The starting design is an antibody Fv, a VH and VL pair, set against a cupin type-2 domain-containing protein from the Bacteroidota/Chlorobiota group, possibly just one domain of it. All structures and changes in binding described here come from computer prediction rather than experiment.

Target sequence: MIVNNIFENLSDLDLSDEYIEKIFEGENVYVERIVSKAHCTKPGEWLKQELNEWVIVLSGRAVLSFEGEPDVKLKSGDYIFIPAHKLHRVKETSSEPNCVWLTFFFK

Starting design: VH: QVQLVQSGGEVKKPGASVKVSCKASGYTFTSYSNSWVRQAPGQGLEWMGWINPYNGYTNYEQKFQGRVTMTTDTSTGTAYMELRSLTSDDTAVYYCARTLYSGKNKPFSYFLAVWGQGTTVTVSS VL: DIQLTQSPDSLAVSLGERATINCKSSQSLARMFNRKAFLAWYQQKPGQPPKLLIYWATTRESGVPDRFSGSGSGTDFTLTISSLQAEDVAVYYCQQHYNGTYTFGGGTKVDIK

The two are predicted to dock like this:
Amino acid sequence: MIVNNIFENLSDLDLSDEYIEKIFEGENVYVERIVSKAHCTKPGEWLKQELNEWVIVLSGRAVLSFEGEPDVKLKSGDYIFIPAHKLHRVKETSSEPNCVWLTFFFK
Amino acid sequence: QVQLVQSGGEVKKPGASVKVSCKASGYTFTSYSNSWVRQAPGQGLEWMGWINPYNGYTNYEQKFQGRVTMTTDTSTGTAYMELRSLTSDDTAVYYCARTLYSGKNKPFSYFLAVWGQGTTVTVSS
Amino acid sequence: DIQLTQSPDSLAVSLGERATINCKSSQSLARMFNRKAFLAWYQQKPGQPPKLLIYWATTRESGVPDRFSGSGSGTDFTLTISSLQAEDVAVYYCQQHYNGTYTFGGGTKVDIK
């Protein structure tokens, strides 16, 4: 059995842009570790995905925007479900500490 | 040193099956997913599916669902792709490919960085 | 399903001149963190397997010459060869892996004029 740690090697990452790592790929789901350092969705851009998304902030903070809805603040331990096709954007992520996310994408 | 070496070319009749092997070396086999991609003569690249050798999970392109089986033998570091019920439309070069290995500062497995030499499968009556 | 449309199907460029290849996705290849586009470019020479050139839309793979560059975001992507060399005659493919499957563009054949 191989044991991995989501917080491992964080200091070694090139964070000139967001770090995205697929850590599991299964039949109907895949899982990413994402590390943001004040990275955010480009102003004026919205994200829409074909897959459902369940995401948890494991360290740091973030702010998500949803079209026509109040912003959602997330701190360490907070999670949210983003349904497929839901317009959203990452408005803000922390840099001290960096924002560490665990994200599940599924049908 | 990282290599994928595929089995030799095959000639098959319609209705038969083919099983192509892909021997990996120079890396930890179970740490990367394998994809199979084919290319018919004069045509573009067509993704067939992937297999995760750590857990054996697969994802097949819809067009191949029910006709393809992808497996691995972790003791030998070998991936296999079996395509059943062959027709002349299945004549192609079949490639195995490994995802981009996440070295320091390059941890992405969304792209196909290491390719086998290809295996020509000809289906003729 | 995400479709990738490459243009042109073929082009001929004089040695030392710029070659430009376009790839358009039917939907955005940015995920929730939209700084990274889930798009790659591959070069395939006759009789050879494809070779990864560019990943994350803009990052050159190790050993790829500086004359190759990727640009674009969202749905519109470009591969540029700033000064075409003889060894760059090949077919070029864009590829996405956004939602658990891979899709390749139809390819763009680059020849010397």
């Amino acid at each position: 059995m191989i044991v991995n740690n989501i917080f491992e090697n964080l200091s070694d990452l090139d964070l000139s842009d967001e770090y995205i790592e697929k850590i599991f790929e299964g039949e109907n789901v895949y899982v990413e570790r994402i590390v943001s350092k004040a990275h955010c969705t480009k102003p004026g851009e919205w994200l829409k995905q074909e897959l459902n998304e369940w995401v948890i902030v494991l360290s740091g903070r973030a702010v998500l925007s949803f079209e026509g809805e109040p912003d959602v603040k997330l701190k360490s331990g907070d999670y949210i479900f983003i349904p497929a096709h839901k317009l959203h954007r990452v408005k803000e992520t922390s840099s001290e500490p960096n924002c560490v996310w665990l994200t599940f994408f599924f049908k | 040193q990282v290599q994928l070496v595929q089995s030799g070319g095959e000639v098959k009749k319609p209705g038969a099956s083919v099983k192509v092997s892909c021997k990996a070396s120079g890396y930890t086999f179970t740490s990367y997913s394998n994809s199979w991609v084919r290319q018919a003569p004069g045509q573009g690249l067509e993704w067939m599916g992937w297999i995760n050798p750590y857990n054996g999970y697969t994802n097949y392109e819809q067009k191949f669902q029910g006709r393809v089986t992808m497996t691995t033998d972790t003791s030998t570091g070998t991936a296999y792709m079996e395509l059943r019920s062959l027709t002349s439309d299945d004549t192609a070069v079949y490639y195995c490919a490994r995802t981009l290995y996440s070295g320091k500062n390059k941890p992405f497995s969304y792209f196909l960085a290491v390719w086998g030499q290809g295996t020509t499968v000809t289906v003729s009556s | 399903d995400i479709q990738l449309t490459q243009s042109p199907d073929s082009l001929a460029v004089s040695l030392g001149e710029r070659a430009t290849i376009n790839c358009k996705s039917s939907q955005s290849l940015a995920r929730m963190f939209n700084r990274k586009a889930f798009l790659a470019w591959y070069q395939q020479k006759p009789g050879q397997p494809p070779k990864l050139l560019i990943y994350w839309a803009t990052t050159r793979e190790s050993g790829v010459p500086d004359r190759f560059s990727g640009s674009g975001s969202g749905t519109d992507f470009t591969l540029t060869i700033s000064s075409l060399q003889a060894e760059d005659v090949a077919v070029y493919y864009c590829q996405q892996h956004y939602n658990g499957t891979y899709t390749f563009g139809g390819g763009t054949k680059v020849d010397i004029k």

Numbering runs sequentially along each chain, not by an antibody scheme. Binder residues carry VH or VL, and all others belong to the target.

VL makes most of the contacts. In CDR-L1, VL Arg31 forms a salt bridge with Glu32, while VL Met32 and VL Phe33 lie against Val90 and Trp101. CDR-L3 reaches Tyr30, Gln49 and Glu50. On the other side, CDR-H2 meets the stretch from Phe24 to Gly26, and VH Tyr110 rests on Ile20, Lys22 and Glu32. Each mutant is compared with the parent sequence, meaning the best design so far.

What happens with VH Pro107Ala + VL Gly100Leu? Predicted affinity is higher, and this mutant becomes the parent sequence. In CDR-H3, the alanine gives up proline's contact with Tyr19 and only grazes Glu21 and Lys22. In CDR-L3, where glycine hardly reached Tyr30, leucine nestles against Asn28, Val29, Tyr30, Leu51 and Lys107. Covering this partly nonpolar patch is a plausible benefit, though the two swaps cannot be credited separately.

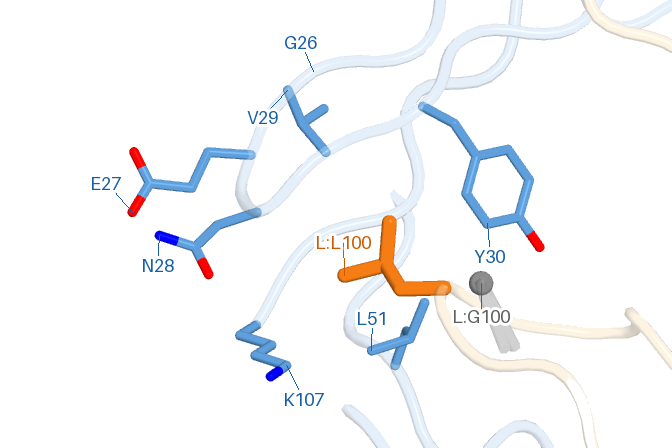
VL Gly100Leu beside Asn28, Val29, Tyr30, Leu51 and Lys107, with the old side chain gray, the new one orange and target residues blue. Here and below, any dashes link polar atoms that lie close in one sampled model; the text counts only contacts that most of the models share.

How does VL Arg31Glu + VL Tyr98Trp fare? Computed binding goes down sharply, and the complex cannot be modelled with confidence. The arginine hydrogen-bonded to Tyr30, lay against Phe105 and paired with Glu32, while the tyrosine touched Gln49 and bonded to both it and Tyr30. Glutamate would bring a negative charge near Glu32, and tryptophan needs more room, so either could be responsible.

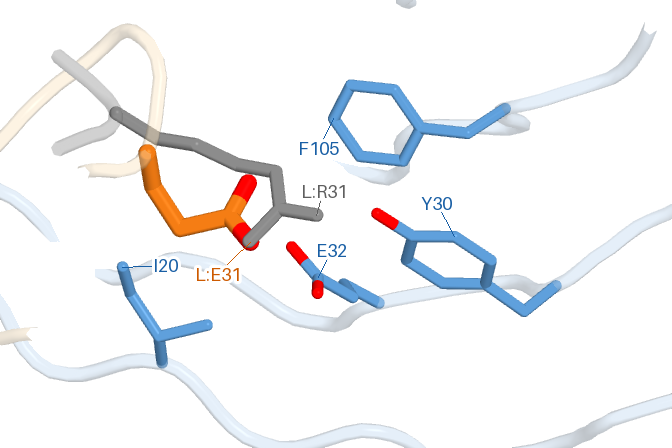
VL Arg31Glu with Ile20, Tyr30, Glu32 and Phe105.

Does VH Thr58His, in CDR-H2, make a difference? Predicted affinity is about the same, so the parent sequence stays. Threonine and histidine alike only brush Glu27, which suggests a peripheral position. Other contacts shift, including the loss of VH Trp50's hydrogen bond to Glu25, with little net effect.

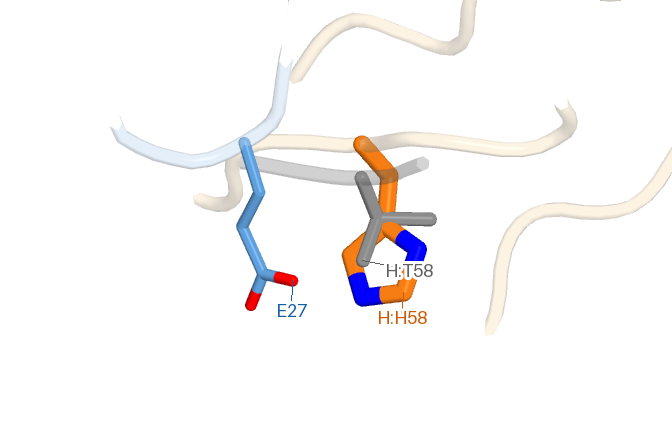
VH Thr58His next to Glu27.

What about VH Tyr110Asn + VL Leu100Tyr? Predicted affinity is far lower, with no reliable placement of the binder. VH Tyr110 covered Ile20, Lys22 and Glu32, hydrogen-bonding to Glu32 and the Lys22 backbone, and asparagine is probably too short to do all that. The new tyrosine may also be too bulky for leucine's spot by Tyr30 and Leu51. Their shares of the loss are unknown.

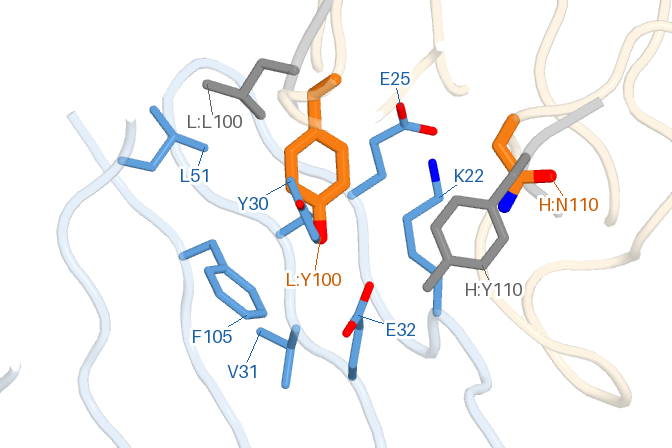
VL Leu100Tyr + VH Tyr110Asn laid onto the parent sequence's pose, with Lys22, Tyr30, Glu32 and Leu51.

Where does VL Arg35Asp + VL Leu100His lead? Computed binding goes down a long way, and the pose is uncertain. VL Arg35, in CDR-L1, had a salt bridge with Asp17 and a hydrogen bond to the Ser16 backbone. Aspartate could repel Asp17, while histidine puts a polar ring where leucine met Val29 and Leu51. Either change, or both, may explain the drop.

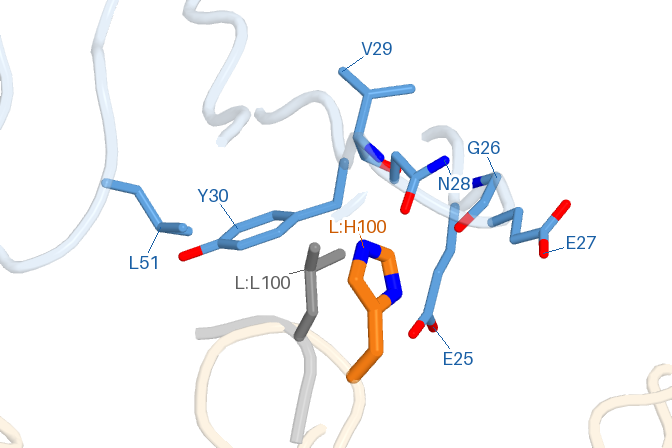
VL Leu100His among Asn28, Val29, Tyr30 and Leu51.

What does VH Ser109Leu do in CDR-H3? Predicted affinity is lower. Serine just reached Lys22, and the larger leucine finds no lasting partner on the target. Elsewhere, VH Lys106 leaves Glu21 and VL Tyr98 loses its hydrogen bond to Gln49, so the cost may be indirect, through how the loop sits.

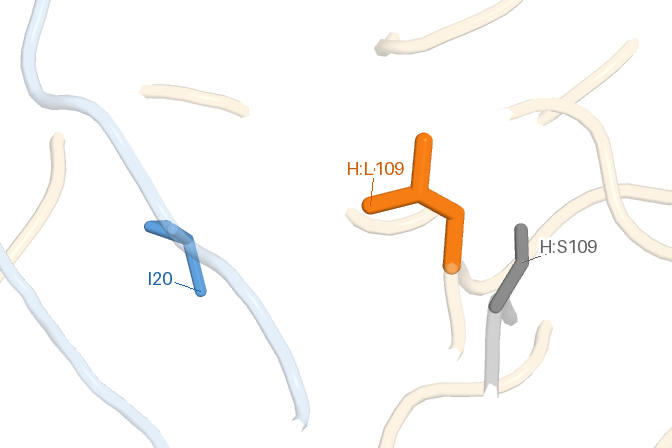
VH Ser109Leu near Ile20.

How does the interface respond to VL Met32Asp + VL Asn34Lys? Computed binding goes down, and no dependable pose emerges. Methionine lay against Glu18, Ile34, Val90 and Trp101, with a backbone hydrogen bond to Thr41, while asparagine bonded to Glu45. A charged aspartate seems ill suited to methionine's largely hydrophobic site, but the lysine may contribute too.

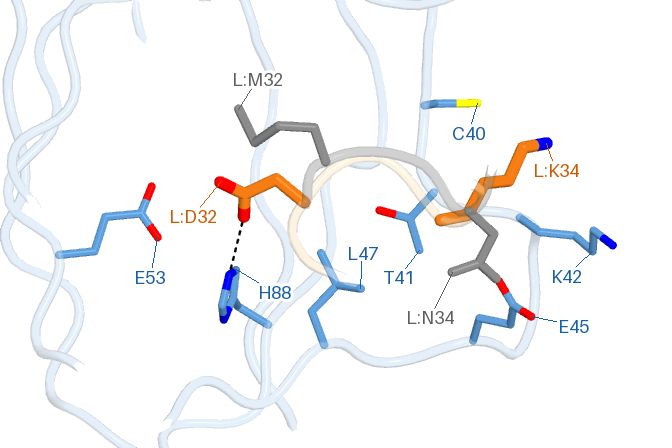
VL Met32Asp + VL Asn34Lys with Thr41, Glu45, Leu47 and Glu53.

And VH Ser109Pro? Predicted affinity is lower, and the binder's position is in doubt. Serine's faint contact with Lys22 does not explain this. Since leucine and proline both cost something here, the loop may need a small, unconstrained residue next to VH Tyr110.

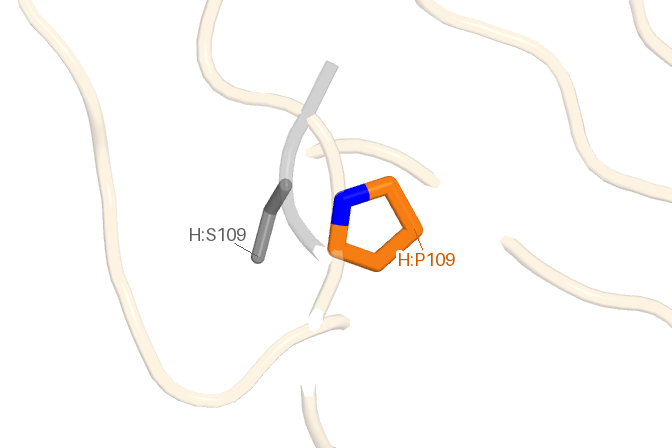
VH Ser109Pro, with no target residue close enough to be drawn.

What follows from VL Phe33Ala in CDR-L1? Computed binding goes up, and the swap is carried forward. Alanine keeps the backbone hydrogen bond to Glu18 and the contacts with His39 and Cys40, and it trades packing against Glu18 for Val90. Nearby, VL Asn34 gains hydrogen bonds to Asp17 and Glu18, and VL Arg35 exchanges its Asp17 salt bridge for a backbone hydrogen bond. Removing the ring seems to let the loop settle more comfortably.

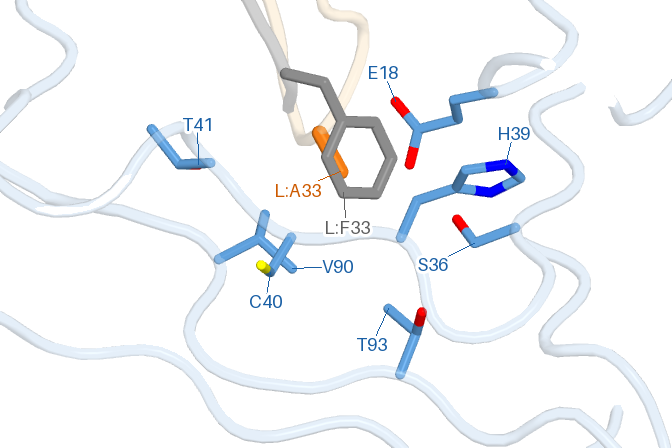
VL Phe33Ala with Glu18, His39, Cys40 and Val90.

What is the effect of VL Asn34Gly + VL Tyr98Phe? Predicted affinity is higher, making this the new parent sequence. Glycine gives up asparagine's bonds to Asp17 and Glu18 and its contact with Ile20, only skimming Glu18, Thr41 and Leu47. Phenylalanine, like tyrosine, lies on Gln49 and bonds to Tyr30 through its backbone. VL Ala33 gains a backbone-to-backbone hydrogen bond with Thr41, hinting at a shift in the loop, but this mutant alone cannot say which swap helps.

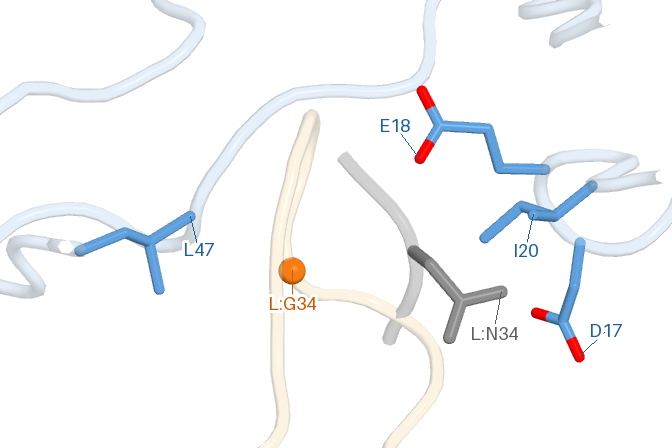
VL Asn34Gly with Asp17, Glu18, Ile20 and Leu47.

What if VL Gly34Asn restores the asparagine while VL Phe98 stays? Computed binding goes down, so glycine is kept. Asparagine regains hydrogen bonds to Glu18 and the contact with Ile20, but VL Ala33 loses its bonds to Thr41. With nothing else swapped, glycine is the favored residue of the two, even though it makes fewer contacts of its own.

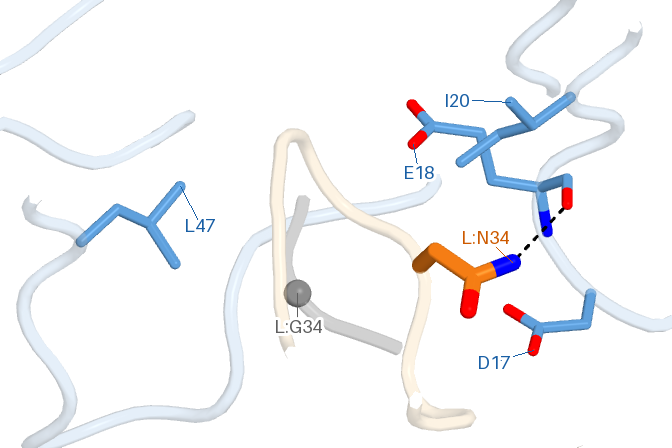
VL Gly34Asn beside Asp17, Glu18, Ile20 and Leu47.

How about VL Arg35Ser + VL His97Asn? Predicted affinity is lower. Serine hydrogen-bonds to Asp17, but lacks arginine's salt bridge there and its contact with His39. In CDR-L3, asparagine makes no steady contact where histidine bonded to Lys22. Both swaps remove polar interactions, and VH Trp50 also loses its bond to Glu25, so no single cause stands out.

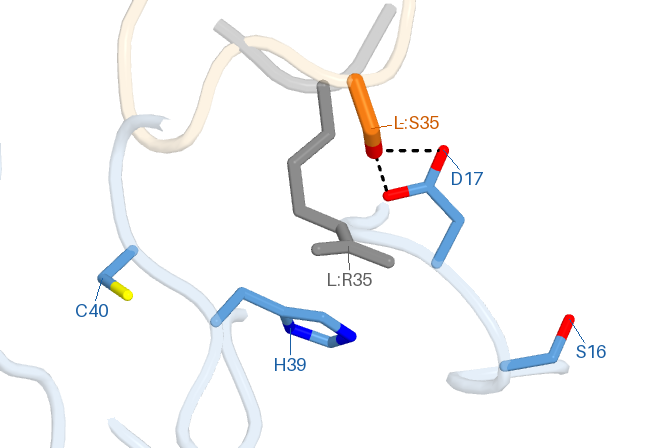
VL Arg35Ser with Ser16, Asp17, His39 and Cys40.

What does VL Arg31Ile bring? Computed binding goes down. Isoleucine still touches Gln49 and Phe105 and adds Ile20, but it can form neither the hydrogen bond to Tyr30 nor the salt bridge with Glu32. Hydrophobic contact alone apparently cannot replace arginine's charged tip, a reading that also fits the earlier mutant with glutamate here.

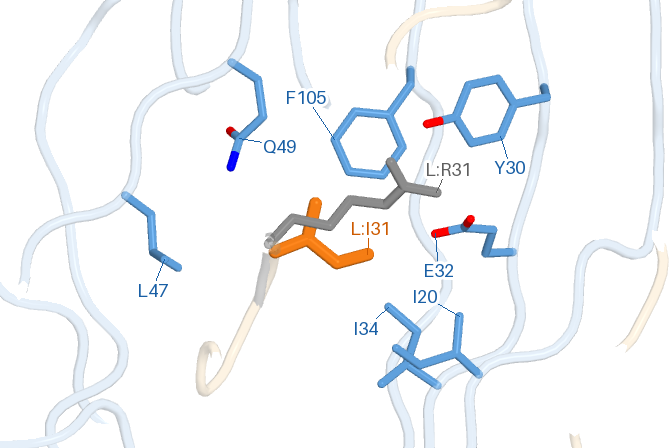
VL Arg31Ile among Ile20, Tyr30, Glu32, Gln49 and Phe105.

Does VH Tyr57Pro, in CDR-H2, change anything? Computed binding holds roughly level, and the swap is not kept. Tyrosine rested on Phe24, whereas proline only brushes Glu25 and Glu27. That aromatic contact seems to contribute little.

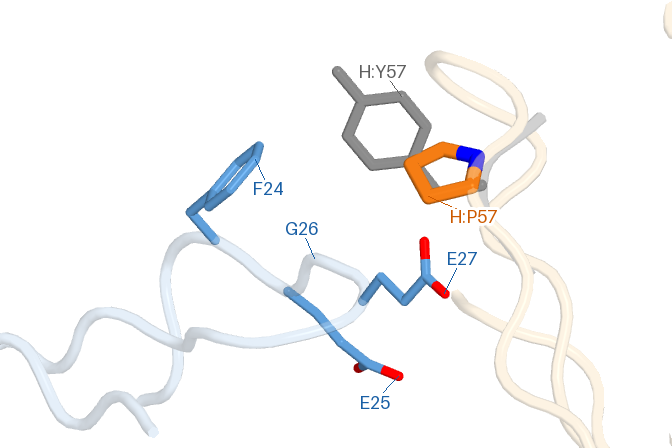
VH Tyr57Pro with Phe24, Glu25, Gly26 and Glu27.

What comes of VL Gly34Ala? Predicted affinity is higher, and alanine joins the parent sequence. Where glycine made only glancing contacts, alanine's backbone hydrogen-bonds to Glu18. VL Met32 regains Val90, VL Arg31 reaches Ile20, and VH Tyr54 bonds to the Ile2 backbone. VL Ala33 loses its Thr41 bonds, as it did with asparagine, so those bonds cannot alone explain the order of preference. Perhaps a methyl group steadies the loop without asparagine's bulk.

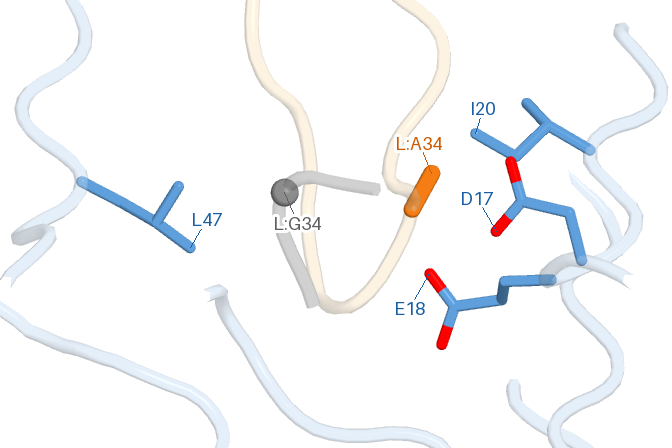
VL Gly34Ala near Asp17, Glu18, Ile20 and Leu47.

How does VL Phe38Pro turn out? Computed binding goes down. The phenylalanine, in CDR-L1, lay against Ile20, while proline has no persistent contact with the target. VL Arg31 also loses its hold on Tyr30, suggesting that the swap both removes a hydrophobic contact and disturbs the loop.

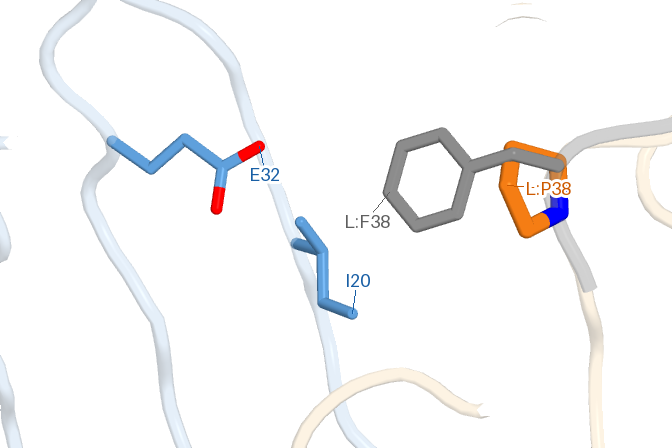
VL Phe38Pro with Ile20 and Glu32.

What happens with VL Met32Ile? Predicted affinity is much lower. Methionine reached Ile34, Val90 and Trp101 and made a backbone hydrogen bond to Thr41. Isoleucine touches only Glu18 and Ile34. Both residues are hydrophobic, so shape is the likely issue: a long, flexible side chain can reach where a shorter, branched one cannot.

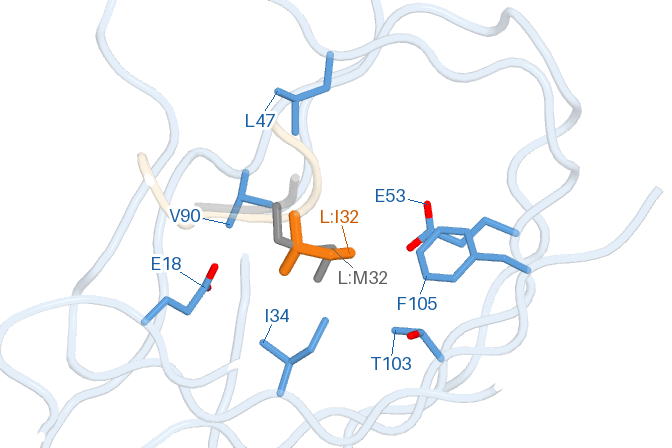
VL Met32Ile among Glu18, Ile34, Leu47 and Val90.

The best design overall is the parent sequence left by VL Gly34Ala. Relative to the start, it carries VH Pro107Ala + VL Phe33Ala + VL Asn34Ala + VL Tyr98Phe + VL Gly100Leu. Its predicted affinity is far higher, and its interface is modelled with confidence.

Final design: VH: QVQLVQSGGEVKKPGASVKVSCKASGYTFTSYSNSWVRQAPGQGLEWMGWINPYNGYTNYEQKFQGRVTMTTDTSTGTAYMELRSLTSDDTAVYYCARTLYSGKNKAFSYFLAVWGQGTTVTVSS VL: DIQLTQSPDSLAVSLGERATINCKSSQSLARMAARKAFLAWYQQKPGQPPKLLIYWATTRESGVPDRFSGSGSGTDFTLTISSLQAEDVAVYYCQQHFNLTYTFGGGTKVDIK

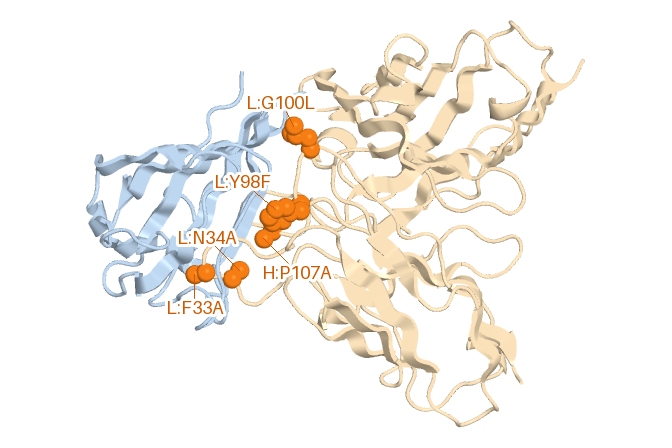
The whole final complex, with the target pale blue, the binder pale orange and side chains that differ from the start as orange spheres.

For this target, the predictions favor an interface carried largely by CDR-L1. The clearest preferences are for VL Arg31, whose positive tip meets Glu32 and Tyr30, and VL Met32, whose flexible hydrophobic side chain reaches Ile34, Val90 and Trp101. They also favor small alanines at VL 33 and 34, which bond to Glu18 through their backbones, and the ring of VL Phe38 on Ile20.

Support is less direct for residues changed only in pairs: hydrophobic VL Leu100 by Tyr30 and Leu51, aromatic VH Tyr110 across Ile20 and Lys22, positive VL Arg35 near Asp17, and hydrogen-bonding VL His97 at Lys22. VH 57 and 58 tolerate the swaps tried. The predictions argue against isoleucine at VL 31 or 32, proline at VL 38, and leucine or proline at VH 109. More tentatively, they argue against acidic side chains facing Glu32, Asp17 or the hydrophobic site around Val90.